The target is the J domain of DnaJ homolog subfamily C member 12, from Bos taurus.

Target sequence: DYYTLLGCDELSSVEQILAEFKVRALECHPDKHPENSKAVETFQKLQKAKDILTNEASRARYDHWR

Starting minibinder: NNPNGPPTPEEEAYLEEIEKILPILIEMFMKGEAEKLTPEVAEELAALGRKLAPSAKDDMVLKFAGSELALFLLIVIFISIISRMRERRAQ

Every structure and every change in binding described here is a computer prediction, not a measurement.

Problem: What does F29D+L69W, in binder helices 1 and 4, do to the starting design?

Solution: It ranks far lower, with no reliable predicted complex. In the starting design, our reference, binder Phe29 nestles among target Phe21, Lys22, Ala25, Leu26 and Phe43, and binder Leu69 also touches Phe43. A charge in that greasy patch may be costly, as may a bulky tryptophan, and the pair cannot tell us which.

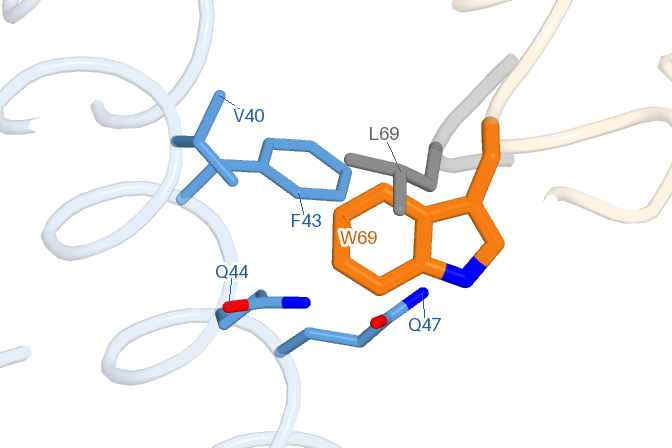
L69W laid onto the earlier pose near target Val40, Phe43, Gln44 and Gln47, with the old side chain gray, the new one orange and target residues blue. Only one of the repeated predictions is pictured each time, with dashes for its possible hydrogen bonds; some don't hold up in repeat predictions, and the text doesn't count them.

Problem: How does V76I, in helix 4, compare?

Solution: The two are about level, so the reference stays. Valine touches target His29 and Pro34, while the slightly larger isoleucine touches Pro30 instead, apparently an even trade along the same loop.

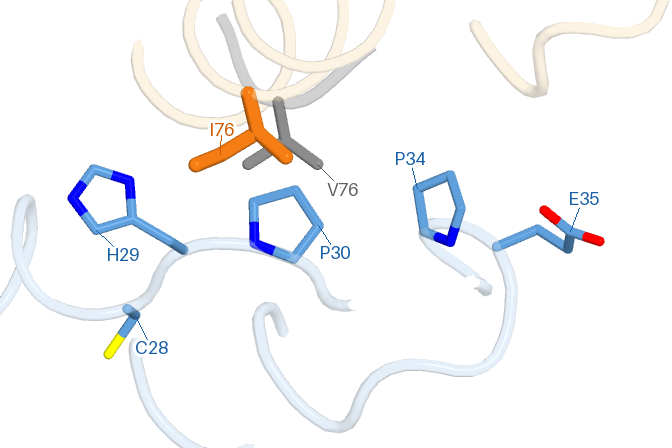
V76I with target Cys28, His29, Pro30, Pro34 and Glu35.

Problem: What happens with G32D, in the loop after helix 1?

Solution: The variant ranks higher and becomes the reference. Glycine only grazes target Lys22, whereas aspartate forms a salt bridge with it. That new pairing of opposite charges is the likely source of the gain.

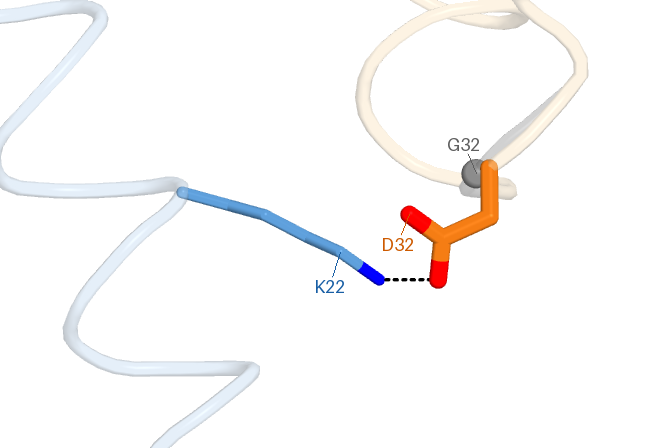
G32D with target Lys22.

Problem: How does the binder take E68M+E87A, both in helix 4?

Solution: It is far inferior by the score, and cannot be placed dependably on the target. Binder Glu68 lies against target Phe21 and Phe43, hydrogen-bonds to Gln47 and forms a salt bridge with Lys50. Methionine keeps a long side chain but loses the charge. Binder Glu87 has no lasting contact, so suspicion falls on position 68, without proof.

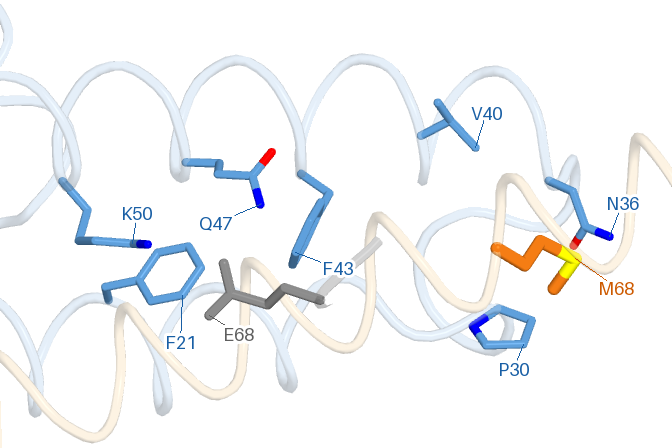
E68M laid onto the earlier pose, with target Phe21, Pro30, Asn36, Val40, Phe43, Gln47 and Lys50.

Problem: What about E68Y+S83R, in the same helix?

Solution: This pair ranks far lower, again without a trustworthy complex. Tyrosine can hydrogen-bond, but it is bulky and offers no negative charge to target Lys50. Binder Ser83 only brushes target Asp31, and the effect of arginine there cannot be separated out.

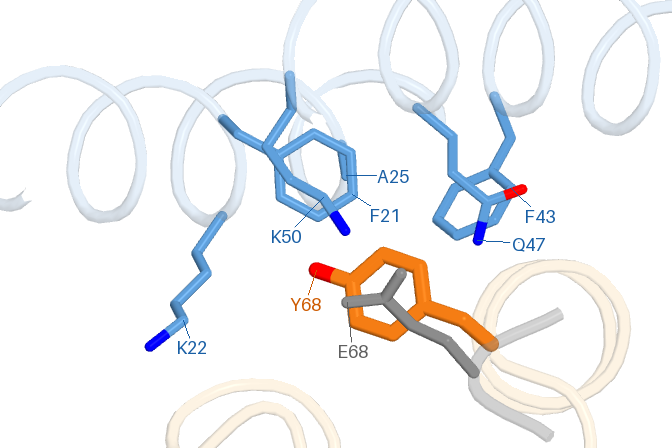
E68Y laid onto the earlier pose, with target Phe21, Lys22, Ala25, Phe43, Gln47 and Lys50.

Problem: What does A13K do in helix 1?

Solution: The ranking hardly moves, and the substitution is not kept. Neither alanine nor lysine has a regular partner on the target, which probably explains why the added charge matters so little.

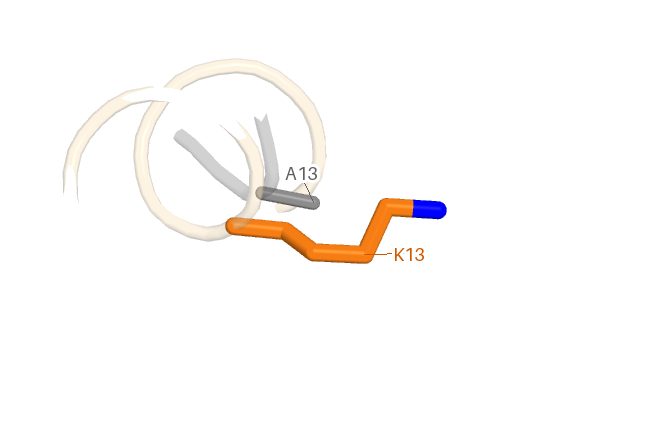
A13K, with no target residue close enough to draw.

Problem: Where does A47E+I79R, in helices 2 and 4, land?

Solution: It is superior by the score, and both substitutions carry forward. Binder Ile79 touches target His29 and Pro30. Arginine keeps Pro30 and adds a hydrogen bond to the backbone of target Leu26, a residue that binder Ile75 now contacts too. Binder position 47 makes no consistent contact before or after, so arginine is the likelier contributor, though it is not tested alone.

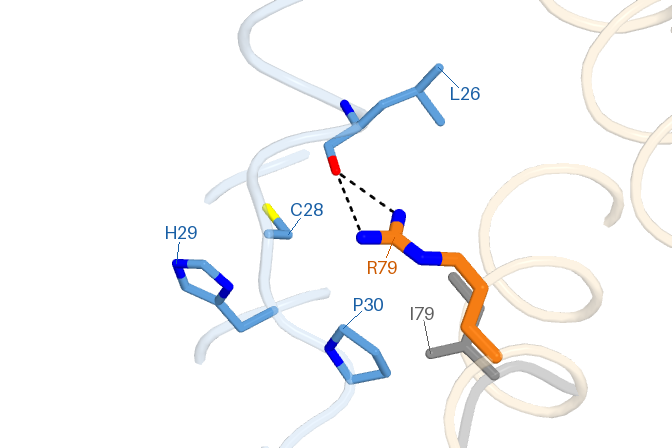
I79R with target Leu26, Cys28, His29 and Pro30.

Problem: How does F29Q+L69F fare?

Solution: It ranks far below the reference, and the binder's position becomes uncertain. Polar glutamine replaces the ring that fits target Phe21, Leu26 and their neighbors. Phenylalanine adds bulk where binder Leu69 meets target Val40 and Phe43. As in the first step, either could be responsible.

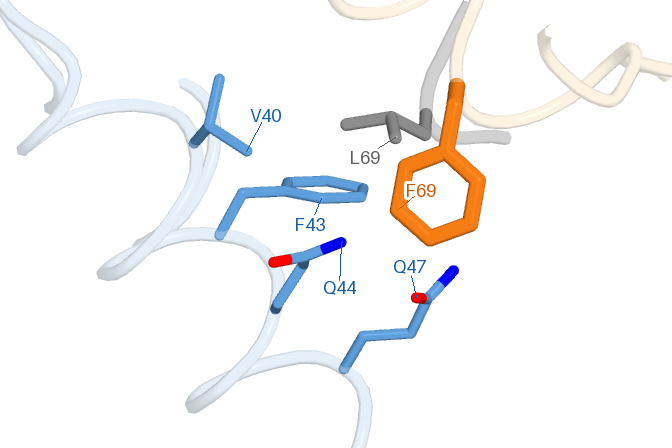
L69F laid onto the earlier pose, with target Val40, Phe43, Gln44 and Gln47.

Problem: What does E68A do alone?

Solution: The design is far inferior by the score, with no credible binding arrangement. Alanine can supply neither the hydrogen bond to target Gln47 nor the salt bridge to Lys50, and offers Phe21 and Phe43 little surface. This single substitution shows that Glu68 itself matters to the prediction.

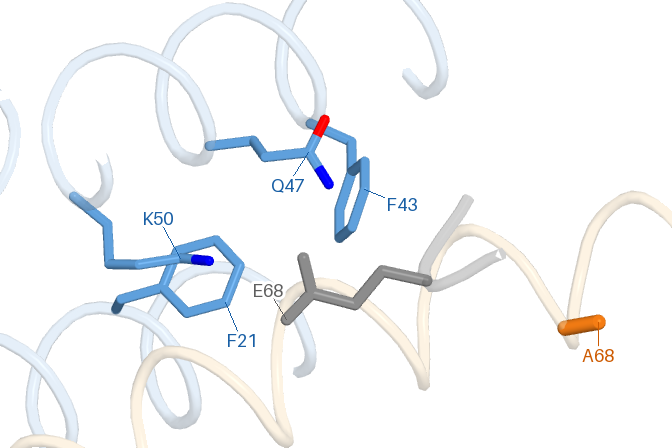
E68A laid onto the earlier pose, with target Phe21, Phe43, Gln47 and Lys50.

Problem: And E68I?

Solution: It too ranks far lower and yields no dependable complex. Isoleucine gives the target's two phenylalanines more nonpolar surface than alanine does, but its branched, uncharged side chain cannot pair with Gln47 or Lys50. Hydrophobic bulk seems to be no replacement for glutamate.

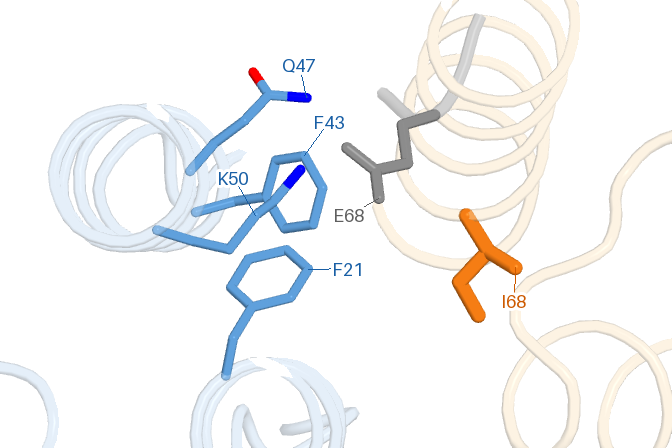
E68I laid onto the earlier pose, with target Phe21, Phe43, Gln47 and Lys50.

Problem: How does E68D+E87T compare?

Solution: The variant ranks far lower, and its placement is unreliable. Aspartate keeps the charge but is one carbon shorter, so it may fail to reach target Gln47 and Lys50. Length probably matters along with charge, although the substitution at binder position 87, which has no regular target partner, could contribute.

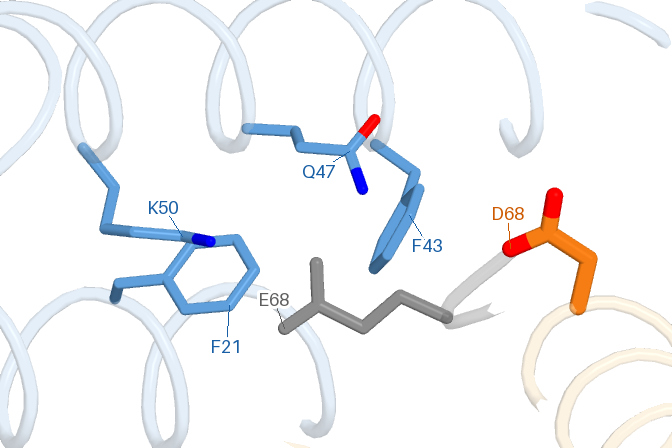
E68D laid onto the earlier pose, with target Phe21, Phe43, Gln47 and Lys50.

Problem: What comes of F64N+V76I, in helices 3 and 4?

Solution: This combination ranks higher and becomes the reference. Binder Val76 by now only skims target Pro30, while isoleucine rests against target Asn36. Binder Asp58 gains a hydrogen bond to Asn36 as well, though binder Glu68 now sits near the like charge of target Asp51. Position 64 makes no lasting contact either way. V76I was neutral in an earlier background, so the gain could reflect F64N, the changed background or the pairing.

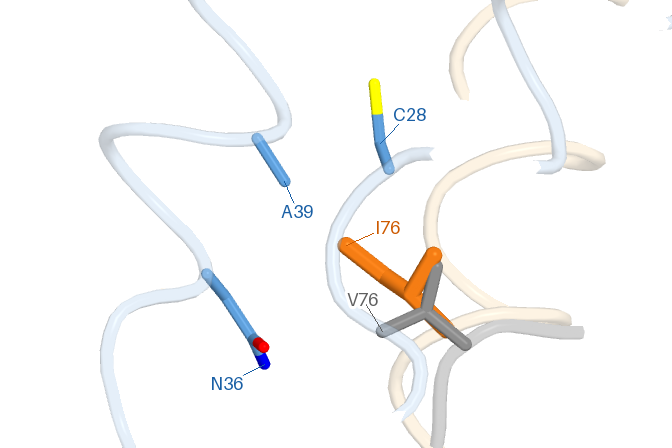
V76I with target Cys28, Asn36 and Ala39.

Problem: What is the effect of F72V+L73S, side by side in helix 4?

Solution: The result is far inferior by the score. Binder Phe72 spans target Ala25, Cys28, Ala39 and Phe43, but valine reaches only Phe43. Serine loses the contact Leu73 makes with target Asn36. The binder shifts: Ile76 picks up target Cys28 and Pro30, while Phe29 leaves Phe43 and Asp58 loses its hydrogen bond. Shrinking both side chains probably removes support that holds the helix in place.

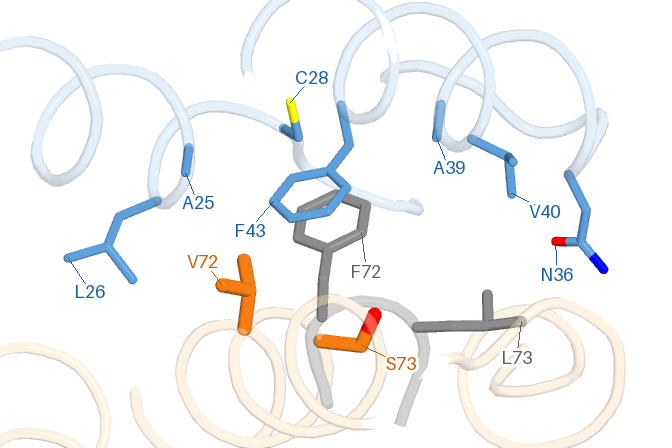
F72V+L73S with target Ala25, Leu26, Cys28, Asn36, Ala39, Val40 and Phe43.

Problem: Where does K57N+R79S, in helices 3 and 4, rank?

Solution: It ranks lower. In the reference, binder Arg79 hydrogen-bonds to the backbone of target Leu26 and Cys28. The much shorter serine holds no contact, and binder Ile76 also loses target Asn36. Position 57 has no regular partner in either design, so losing arginine's reach is the more plausible cause.

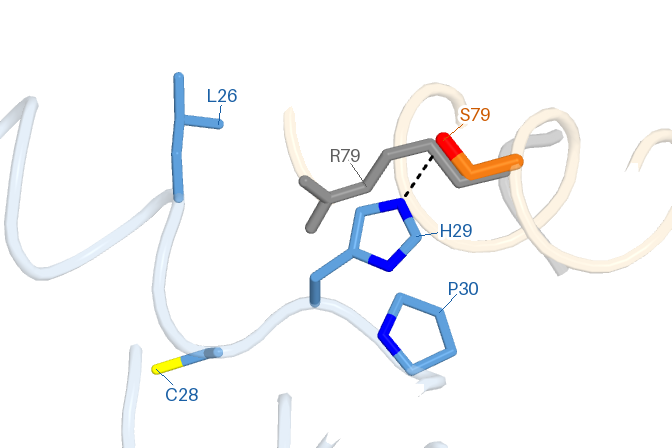
R79S with target Leu26, Cys28, His29 and Pro30.

Problem: How does the aromatic pair F29Y+F72W do?

Solution: It is inferior by the score. Tryptophan keeps Phe72's contacts and adds target Val40 and a hydrogen bond to the Ala25 backbone. Tyrosine, however, keeps only target Lys22 and Leu26, losing Phe21, Ala25 and Phe43. Binder Met30 also loses Leu26, and Ile76 loses Asn36. The hydroxyl may suit the nonpolar patch poorly, or the larger tryptophan may displace its neighbors.

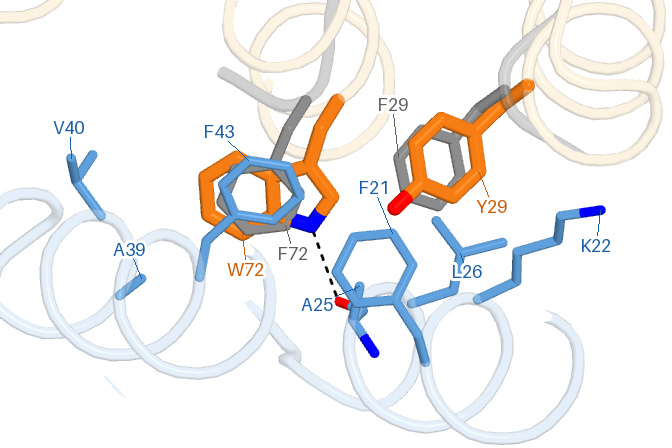
F29Y+F72W with target Phe21, Lys22, Ala25, Leu26, Ala39, Val40 and Phe43.

Problem: What follows from F29A+D58N?

Solution: The design ranks far lower, with no convincing complex. Alanine removes the ring that fills the patch around target Phe21 and Phe43. Asparagine removes the charge from binder Asp58, the hydrogen-bond partner of target Asn36. Since asparagine can still hydrogen-bond, the missing ring looks the bigger loss, but neither is isolated.

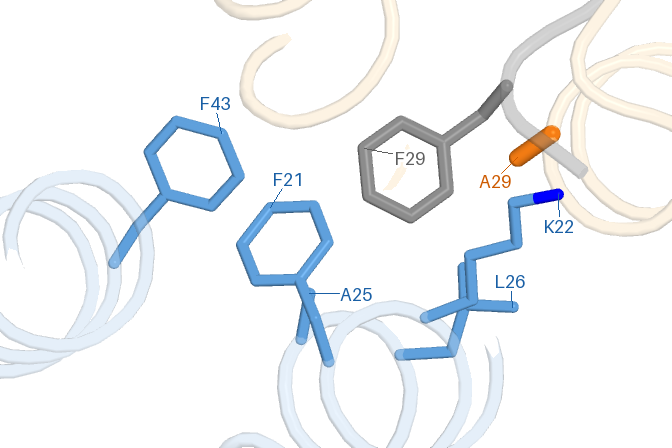
F29A with target Phe21, Lys22, Ala25, Leu26 and Phe43.

Problem: What does I75M+R79F do in helix 4?

Solution: It is far inferior by the score. Methionine only grazes target Leu26, where binder Ile75 sits snugly. Phenylalanine touches target His29 and Pro30, but cannot donate arginine's hydrogen bonds to the backbone. Nonpolar contact with the loop apparently does not make up for the two losses.

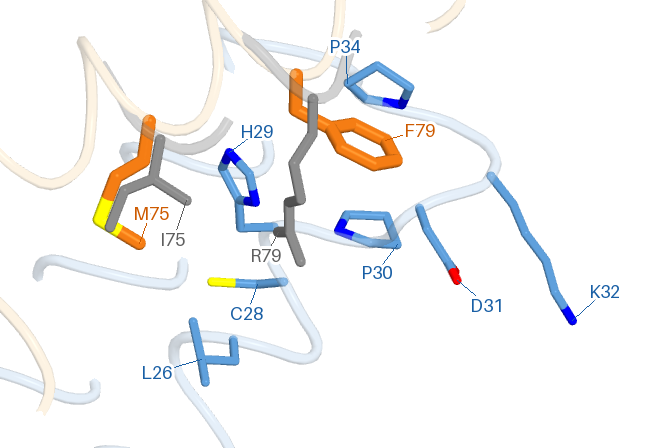
I75M+R79F with target Leu26, Cys28, His29, Pro30, Asp31, Lys32 and Pro34.

The best design carries G32D+A47E+F64N+V76I+I79R, ranks far higher than the start and has a confidently predicted interface.

Final sequence: NNPNGPPTPEEEAYLEEIEKILPILIEMFMKDEAEKLTPEVAEELAELGRKLAPSAKDDMVLKNAGSELALFLLIIIFRSIISRMRERRAQ

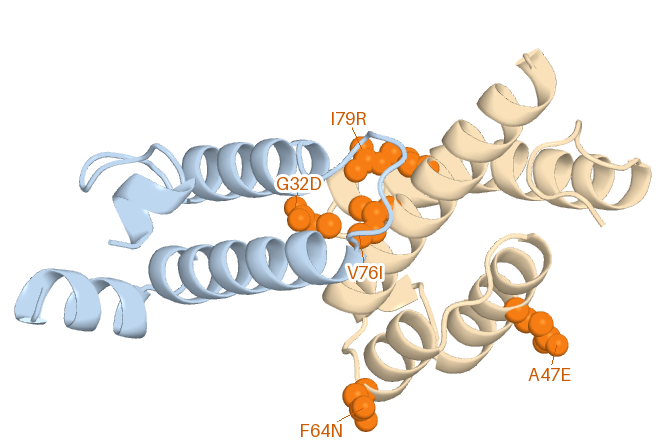
The whole final complex, with the target pale blue, the binder pale orange and the side chains that differ from the start as orange spheres.

For this target, the predictions favor a nonpolar center with well-placed polar partners around it. Binder Phe29 and Phe72 cover the surface around target Phe21, Ala25 and Phe43, supported by Met30, Leu69 and Ile75. The clearest preference is glutamate at binder position 68, reaching target Gln47 and Lys50.

At the edges, the predictions favor aspartate at binder position 32 for target Lys22, and arginine at 79 for the backbone of target Leu26 and Cys28. Binder Asp58, Leu73 and Ile76 gather around target Asn36.

They argue against replacing Glu68, even with aspartate. With less certainty, because these substitutions come in pairs, they also discourage polar or small residues at binder position 29, aromatic bulk at 69, shrinking 72 and 73, and giving up arginine's long hydrogen-bonding reach at 79.